Mutations in a nanobody designed against a Flavobacterium DUF3347 protein

The target is a DUF3347 domain-containing protein from Flavobacterium, and the sequence used may be a single domain of it. The site is almost entirely helical and mixes nonpolar with charged side chains. The binder is a 115-residue nanobody (VHH).

Target sequence: MKKLLFVFVLSLFCLNAKSQDILDVLTKEVCSCVNEKKEALKSSAAEQMQMQLGLCIVSSYSNHEKEVTAKYGDIMETEGAMEKLGSDVGMKMVGICPDLLMMFADMDAAEAEAEESPVLTMEGKIVEIKSEQFLTVIVKDNSGRNHTLLLLTFFEDSNLLIENKLKKNDKVSVQYWEQEFYDPKAKDFRYYKGIQGIKKI

Starting nanobody: QVQLQESGGGLVQAGGSLRLSCAVSGIDDDDFMVYWYRQAPGKQRELVAIIIDEHENIYADSAKGRFTISRDNTKNTVYLQMDNLKPEDTAVYYCNARDFLTQYWGQGTQVTVSS

Predicted starting complex, target first:
Amino acid sequence: MKKLLFVFVLSLFCLNAKSQDILDVLTKEVCSCVNEKKEALKSSAAEQMQMQLGLCIVSSYSNHEKEVTAKYGDIMETEGAMEKLGSDVGMKMVGICPDLLMMFADMDAAEAEAEESPVLTMEGKIVEIKSEQFLTVIVKDNSGRNHTLLLLTFFEDSNLLIENKLKKNDKVSVQYWEQEFYDPKAKDFRYYKGIQGIKKI
Amino acid sequence: QVQLQESGGGLVQAGGSLRLSCAVSGIDDDDFMVYWYRQAPGKQRELVAIIIDEHENIYADSAKGRFTISRDNTKNTVYLQMDNLKPEDTAVYYCNARDFLTQYWGQGTQVTVSS
């Protein structure tokens, strides 16, 4: 009776022992590999970051080639297998190393931000406000040059323009960007200024 | 071609609620993660939340307890429910879809919270 119970208890321990899923193993190794490189990665361009992440995945794969091939097929010969492996590892990082995933997300946001057109600032007096196809503000800057600025997008203080709270001769500080658009009337590309912010000064 | 379209932004009083939508087209499966970011005037774009599926998600500290990310795979749409909104939540909100190393950005939707 006691020997049979002891054997049964040992069998329960063996039945409860589960081999670690290969995807969990790979993701833990990738998390460790990336963590060792994280300070260098923070100063890198996104292309360099993606290359280092890819190298960590390949290194982990090479340690477990048999098990990975069983799950995904031959990574080099199976169409889409490398992309599927990378996607699955990326998704598993949510549970295993979320702080590293968030670091990559922040780096991706910073890169997208850096690719946007710069925001410029001018000060001057309103010469005219026109409401045609777009609401248009003409501002004379401090050097006496006139600038045509368009209300093209919503911003926090856009109600000053939409609700007619600004008038001719008001002194303003305007944040704007310049972008080239095709102008069908001119049959050419021209630069336009879009208002990003405005305040009375 | 992959396209993301945000909607549901607008003007709301402090303490109010908004629900943002990100419609994803051009991806044939559900093996992509969706990220919500926001960018306030003069600040860096910051992560708000990540969703893989209806049960696995991550929130930035500023969003925890007030925002809920969710996903409807039948519509290929991700939602950001924003409750108890504060003036500091005023920003352009962007969705981003990530398919392995490739990512796609939406154009953004403005959220303005008045005091």
């Amino acid at each position: 009776m006691k020997k049979l119970l002891f054997v049964f208890v040992l069998s329960l321990f063996c039945l409860n022992a589960k081999s670690q899923d290969i995807l969990d193993v790979l993701t833990k190794e990738v998390c460790s590999c990336v963590n060792e490189k994280k300070e260098a990665l923070k100063s890198s361009a996104a292309e360099q970051m993606q290359m280092q992440l890819g190298l960590c995945i390949v290194s982990s794969y090479s340690n477990h080639e048999k098990e990975v091939t069983a799950k995904y097929g031959d990574i080099m010969e199976t169409e889409g297998a490398m992309e599927k492996l990378g996607s699955d590892v990326g998704m598993k990082m949510v549970g295993i190393c979320p702080d590293l995933l968030m670091m990559f997300a922040d780096m991706d946001a910073a890169e997208a931000e850096a690719e946007e057109s710069p925001v410029l600032t001018m000060e001057g007096k309103i010469v005219e406000i026109k409401s045609e196809q777009f609401l248009t503000v003409i501002v004379k800057d401090n050097s006496g040059r006139n600038h045509t600025l368009l209300l093209l997008t919503f911003f926090e203080d856009s109600n000053l323009l939409i609700e007619n709270k600004l008038k001719k001769n008001d002194k303003v500080s305007v944040q704007y960007w310049e972008q080239e658009f095709y102008d069908p009337k001119a049959k050419d590309f021209r630069y336009y200024k879009g208002i990003q912010g405005i305040k009375k000064i | 071609q992959v396209q993301l379209q945000e909607s549901g932004g607008g003007l709301v009083q402090a303490g109010g609620s908004l629900r943002l939508s990100c419609a994803v087209s051009g991806i044939d499966d559900d093996d992509f993660m969706v990220y919500w970011y926001r960018q306030a005037p003069g600040k860096q774009r910051e992560l708000v939340a990540i969703i893989i599926d209806e049960h696995e998600n991550i929130y930035a500290d500023s969003a925890k307890g007030r925002f809920t990310i969710s996903r409807d795979n039948t519509k290929n749409t991700v939602y950001l429910q924003m409750d108890n909104l504060k003036p500091e939540d005023t920003a352009v909100y962007y969705c981003n879809a990530r398919d392995f190393l490739t990512q796609y950005w939406g154009q953004g939707t403005q959220v303005t919270v008045s005091s």

Residues are numbered sequentially along each chain, not by an antibody scheme, and all mutations are in the nanobody. Nothing here is measured: the structures are predicted, and each effect comes from comparing computed interfaces. Each mutant is built on, and compared with, the working design, meaning the best so far.

Mutant 1. Q103K replaces Gln103 in CDR3, which has no contacts to assign because the starting nanobody cannot be placed reliably on the target. Predicted binding is stronger, and this becomes the working design. Lys103 lies against target Asp108 and forms salt bridges with it and Glu111. A long, positive side chain probably anchors the loop at this acidic patch.

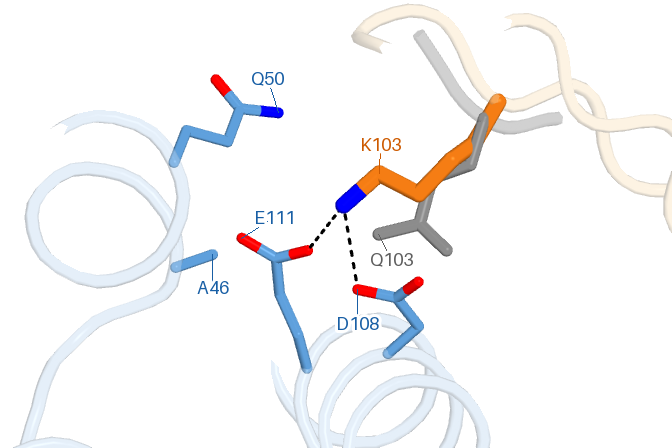
Q103K near target Ala46, Gln50, Asp108 and Glu111, with the old side chain gray, the new one orange and target residues blue. The close-ups each come from a single predicted structure, whose polar contacts are dashed; the text counts only contacts that most of the models share.

Mutant 2. Y35L changes CDR1 Tyr35, which rests on target Ala105. The mutant scores below the working design, so tyrosine stays. The model no longer settles on a binding mode. Leucine is nonpolar but shorter, and may fail to cover the small alanine as a flat ring does.

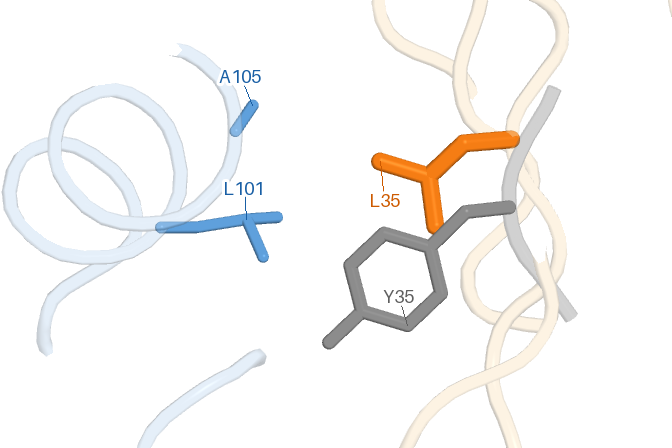
Y35L with target Leu101 and Ala105.

Mutant 3. I58L alters CDR2 Ile58, which contacts target Val94. Predicted binding is improved, and the mutation is carried forward. Leu58 meets target Pro98 and Met102. The two side chains are the same size, so the gain plausibly comes from shape, with leucine branching farther from the backbone and fitting this nonpolar surface more closely.

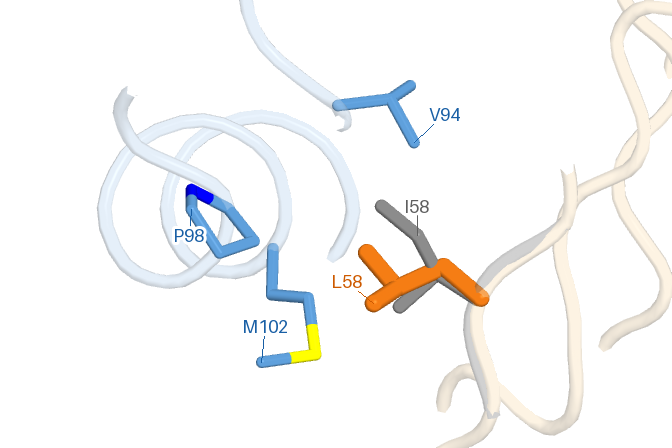
I58L with target Val94, Pro98 and Met102, the old binder overlaid on the new pose.

Mutant 4. K103H exchanges the CDR3 lysine that pairs with target Asp108 and Glu111. The change is predicted to be deleterious and is dropped. His103 only grazes target Gln50, the salt bridges are gone, and binder Asp31 comes close to the like-charged target Asp88. Shorter and mostly uncharged, histidine seems a poor partner for the acidic patch.

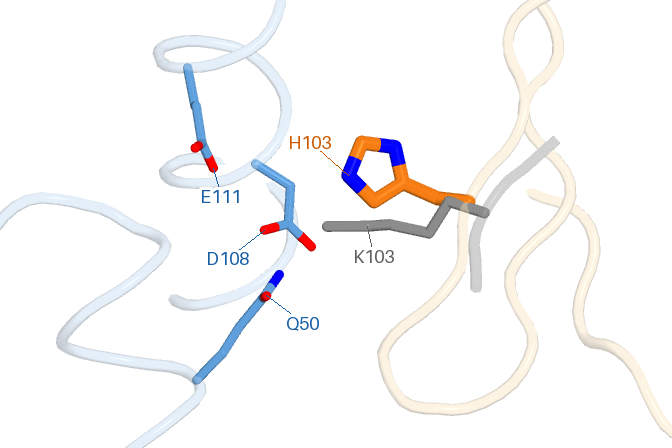
K103H with target Gln50, Asp108 and Glu111.

Mutant 5. H55Y replaces CDR2 His55, which makes no persistent contact with the target. Predicted binding is essentially unchanged, and the working design keeps histidine. Tyr55 also stays clear of the target, which probably explains the lack of effect.

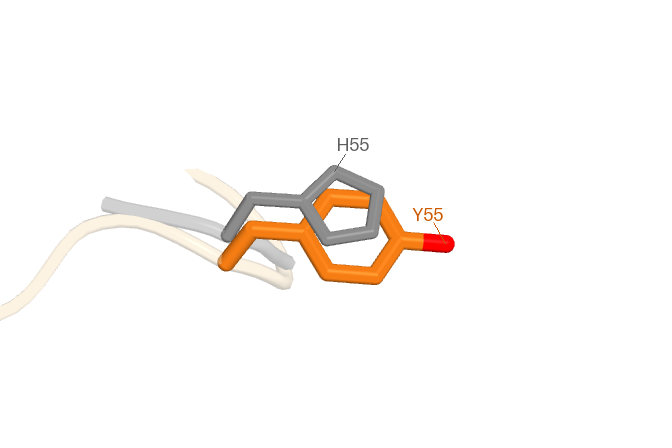
H55Y, with no target residue near enough to be drawn.

Mutant 6. D30S, F100G and K103S are made together. Asp30 in CDR1 has no lasting target contact, while in CDR3 Phe100 lies on target Gly86 and Ser87 and Lys103 bridges to Asp108 and Glu111. Predicted binding is much weaker, and none is kept. No reliable pose remains. Losing both an aromatic ring and a charged anchor is a likely cause, though the individual effects cannot be separated.

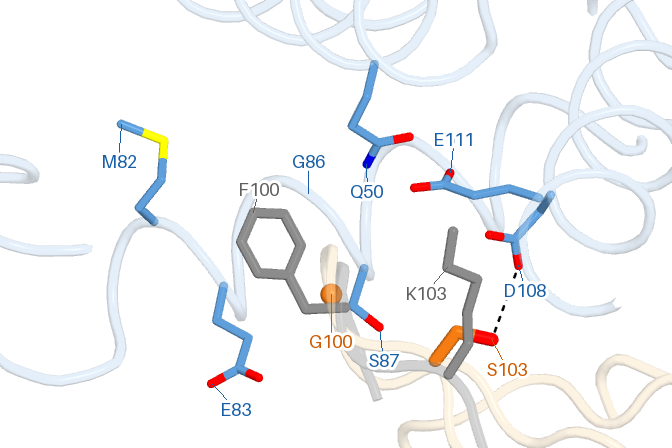
F100G and K103S with target Gln50, Met82, Glu83, Gly86, Ser87, Asp108 and Glu111.

Mutant 7. Y35W substitutes tryptophan for the CDR1 tyrosine over target Ala105. Predicted binding is reduced, and Tyr35 is retained. The nanobody's placement becomes uncertain. Since the smaller leucine also scores below tyrosine, the position appears to need a particular size and shape, beyond being nonpolar or aromatic.

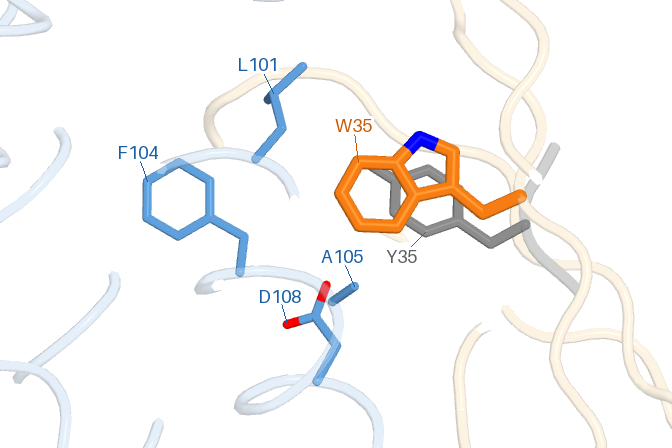
Y35W with target Leu101, Phe104, Ala105 and Asp108.

Mutant 8. M33D changes CDR1 Met33, which sits against target Met91. This mutant scores below the working design and is set aside. It yields no dependable pose, probably because a short, charged side chain is costly to bury where a flexible, nonpolar one meets the target methionine.

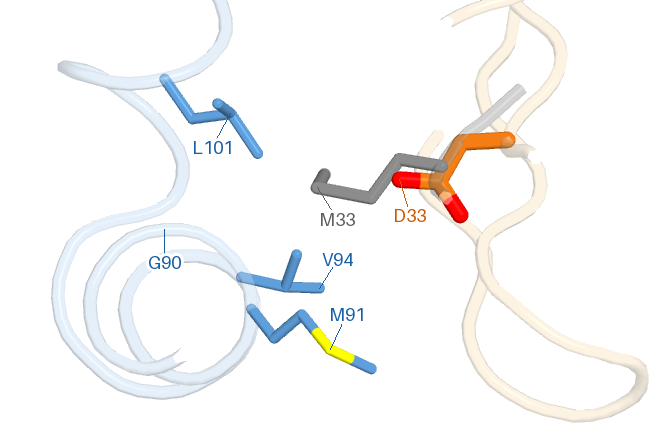
M33D with target Gly90, Met91, Val94 and Leu101.

Mutant 9. F32R, Y35W and I50V are combined. In CDR1, Phe32 brushes target Met91 and Tyr35 covers Ala105, while CDR2 Ile50 contacts target Leu101. The combination is predicted to be deleterious and is not adopted. The complex is no longer well defined. Y35W does this on its own, so little can be inferred about the other mutations.

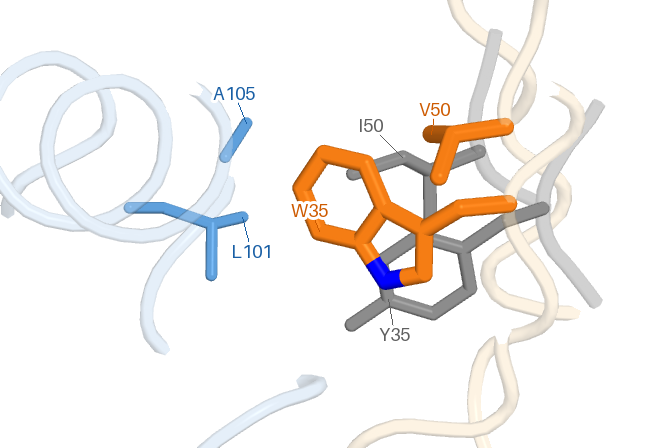
Y35W and I50V with target Leu101 and Ala105.

Mutant 10. F32I replaces CDR1 Phe32, which is in only marginal contact with target Met91. The mutation is predicted to be neutral, and phenylalanine stays. Ile32 is just as peripheral. Binder Asp31 and Met33 gain contacts with target Met91 and Leu101, respectively, while framework Arg45 loses its contact with target Glu113. These shifts may offset one another.

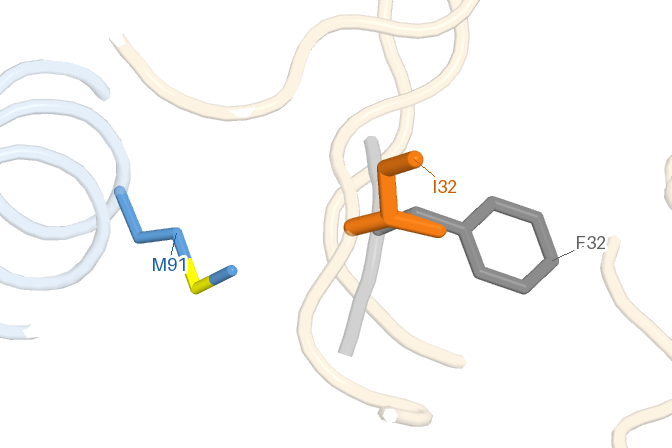
F32I with target Met91.

Mutant 11. K103F puts phenylalanine in place of the lysine that bridges to target Asp108 and Glu111. The mutant scores far below the working design, which keeps Lys103. The model cannot dock it with any certainty. A nonpolar ring offers the carboxylates no countercharge, consistent with the results for glutamine and histidine.

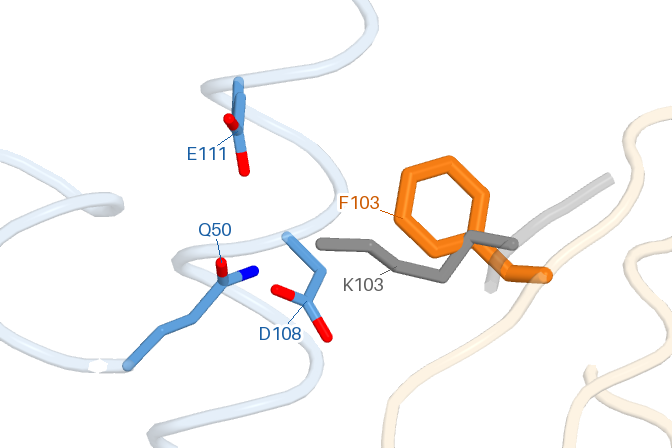
K103F with target Gln50, Asp108 and Glu111.

Mutant 12. F32M, Y35W and F100L alter residues that respectively graze target Met91, cover Ala105, and lie on Gly86 and Ser87. Predicted binding is weaker, and all are discarded. The binding mode is unresolved. Y35W could again account for the loss, leaving open whether leucine can stand in for Phe100.

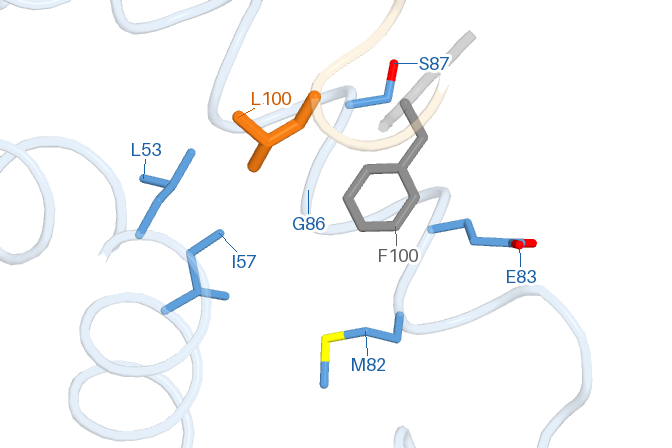
F100L with target Leu53, Ile57, Met82, Glu83, Gly86 and Ser87, the mutant overlaid on the earlier design's pose.

Mutant 13. D99K reverses the charge of CDR3 Asp99, which has no stable contact with the target. It is predicted to be beneficial and joins the working design. Lys99 lightly touches target Glu83 and Ser87 without forming a salt bridge. Such slight contact explains little, but replacing a negative charge with a positive one near Glu83 may ease electrostatic repulsion.

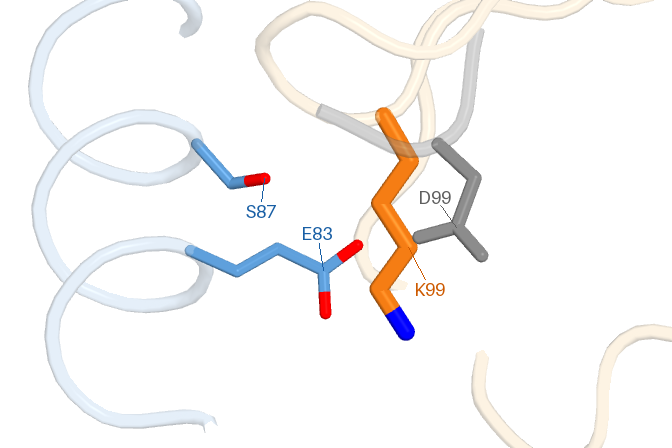
D99K with target Glu83 and Ser87.

Mutant 14. I52T, H55Y and E56G all fall in CDR2, where Ile52 contacts target Met91 and Val94, His55 stays off the target, and Glu56 lies against Val94. Predicted binding is improved, and all are carried forward. Thr52 keeps the same partners, Tyr55 now rests on target Met91 and Lys92, and Gly56 only skims Val94. Binder Met33 also reaches target Leu101. H55Y alone is neutral in an earlier working design, so smaller neighbors and a flexible glycine may let the ring settle onto the target, but no single mutation can be credited.

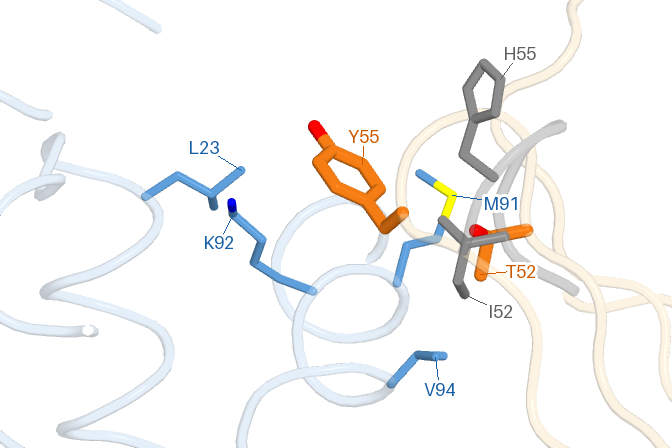
I52T and H55Y with target Leu23, Met91, Lys92 and Val94.

Mutant 15. N57T changes CDR2 Asn57, which makes glancing contact with target Val94. The mutant scores about level with the working design, and asparagine is kept. Thr57 touches Val94 just as lightly, suggesting that either small polar residue is tolerated at this edge.

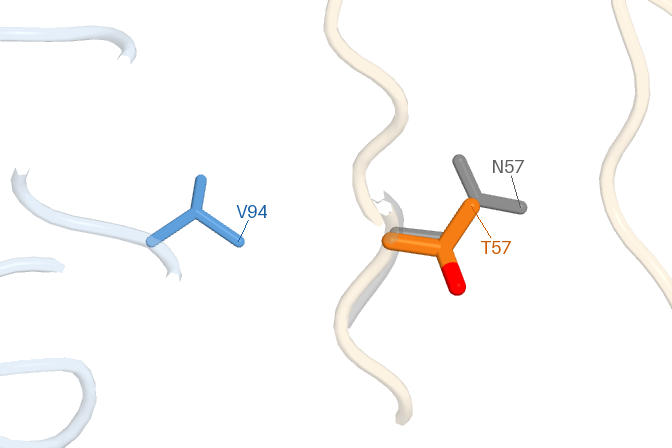
N57T with target Val94.

Mutant 16. R98G removes the side chain of CDR3 Arg98, which forms a salt bridge with target Asp108. Predicted binding is sharply reduced, so arginine stays. Gly98 has no lasting target contact, and binder Phe100 loses its contacts with target Ile57, Glu83 and Gly86. Binder Asp31 meets target Met91 but also nears the like-charged Asp88, and framework Leu47 gains a backbone hydrogen bond to target Asp106. Glycine probably both removes an anchor and loosens CDR3, outweighing the new contacts.

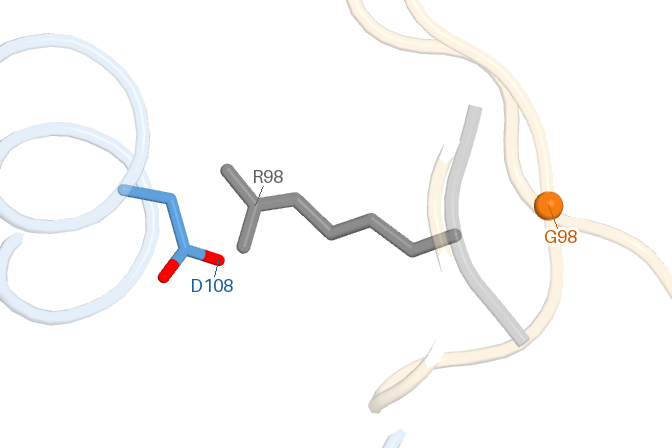
R98G with target Asp108.

The best design overall is mutant 14, which carries I52T, H55Y, E56G, I58L, D99K and Q103K. It scores far above the starting nanobody, and its interface is predicted with confidence.

Final nanobody: QVQLQESGGGLVQAGGSLRLSCAVSGIDDDDFMVYWYRQAPGKQRELVAIITDEYGNLYADSAKGRFTISRDNTKNTVYLQMDNLKPEDTAVYYCNARKFLTKYWGQGTQVTVSS

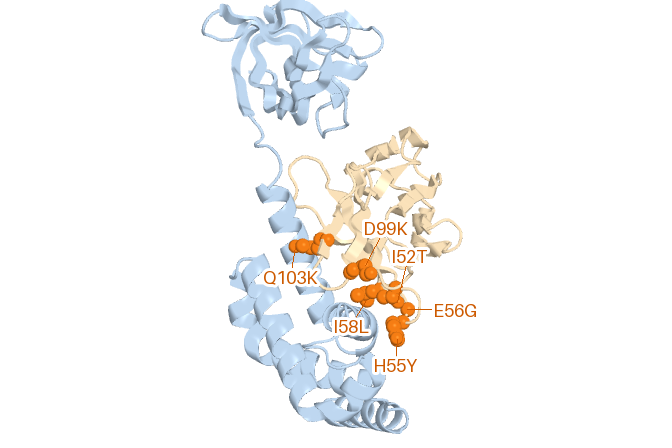
The final complex, with the target pale blue, the binder pale orange and side chains that differ from the start as orange spheres.

The predictions most clearly favor long, positive side chains in CDR3. Binder Arg98 pairs with target Asp108, Lys103 pairs with Asp108 and Glu111, and lysine is preferred to aspartate at position 99, beside target Glu83. Between them, Phe100 lies on target Ile57, Glu83 and Gly86, although its contribution is never tested alone.

Along the target's nonpolar stretch, the predictions favor well-fitted hydrophobic side chains: binder Met33 on Gly90, Met91 and Leu101, Tyr35 on Ala105, and Leu58 on Val94, Pro98 and Met102. Thr52, Tyr55 and Gly56 are supported as a set, near target Met91, Lys92 and Val94. Untested framework residues extend the modelled interface, with Tyr37, Leu47 and Trp105 along the target helix from Met102 to Ala112, and Gln39 and Arg45 making polar contacts with target Glu113 and Glu116.

Binder positions 32 and 57 appear tolerant of the conservative changes tried singly. The predictions argue against losing the positive charge at 98 or 103, placing an acid at 33, or exchanging Tyr35 for leucine or tryptophan.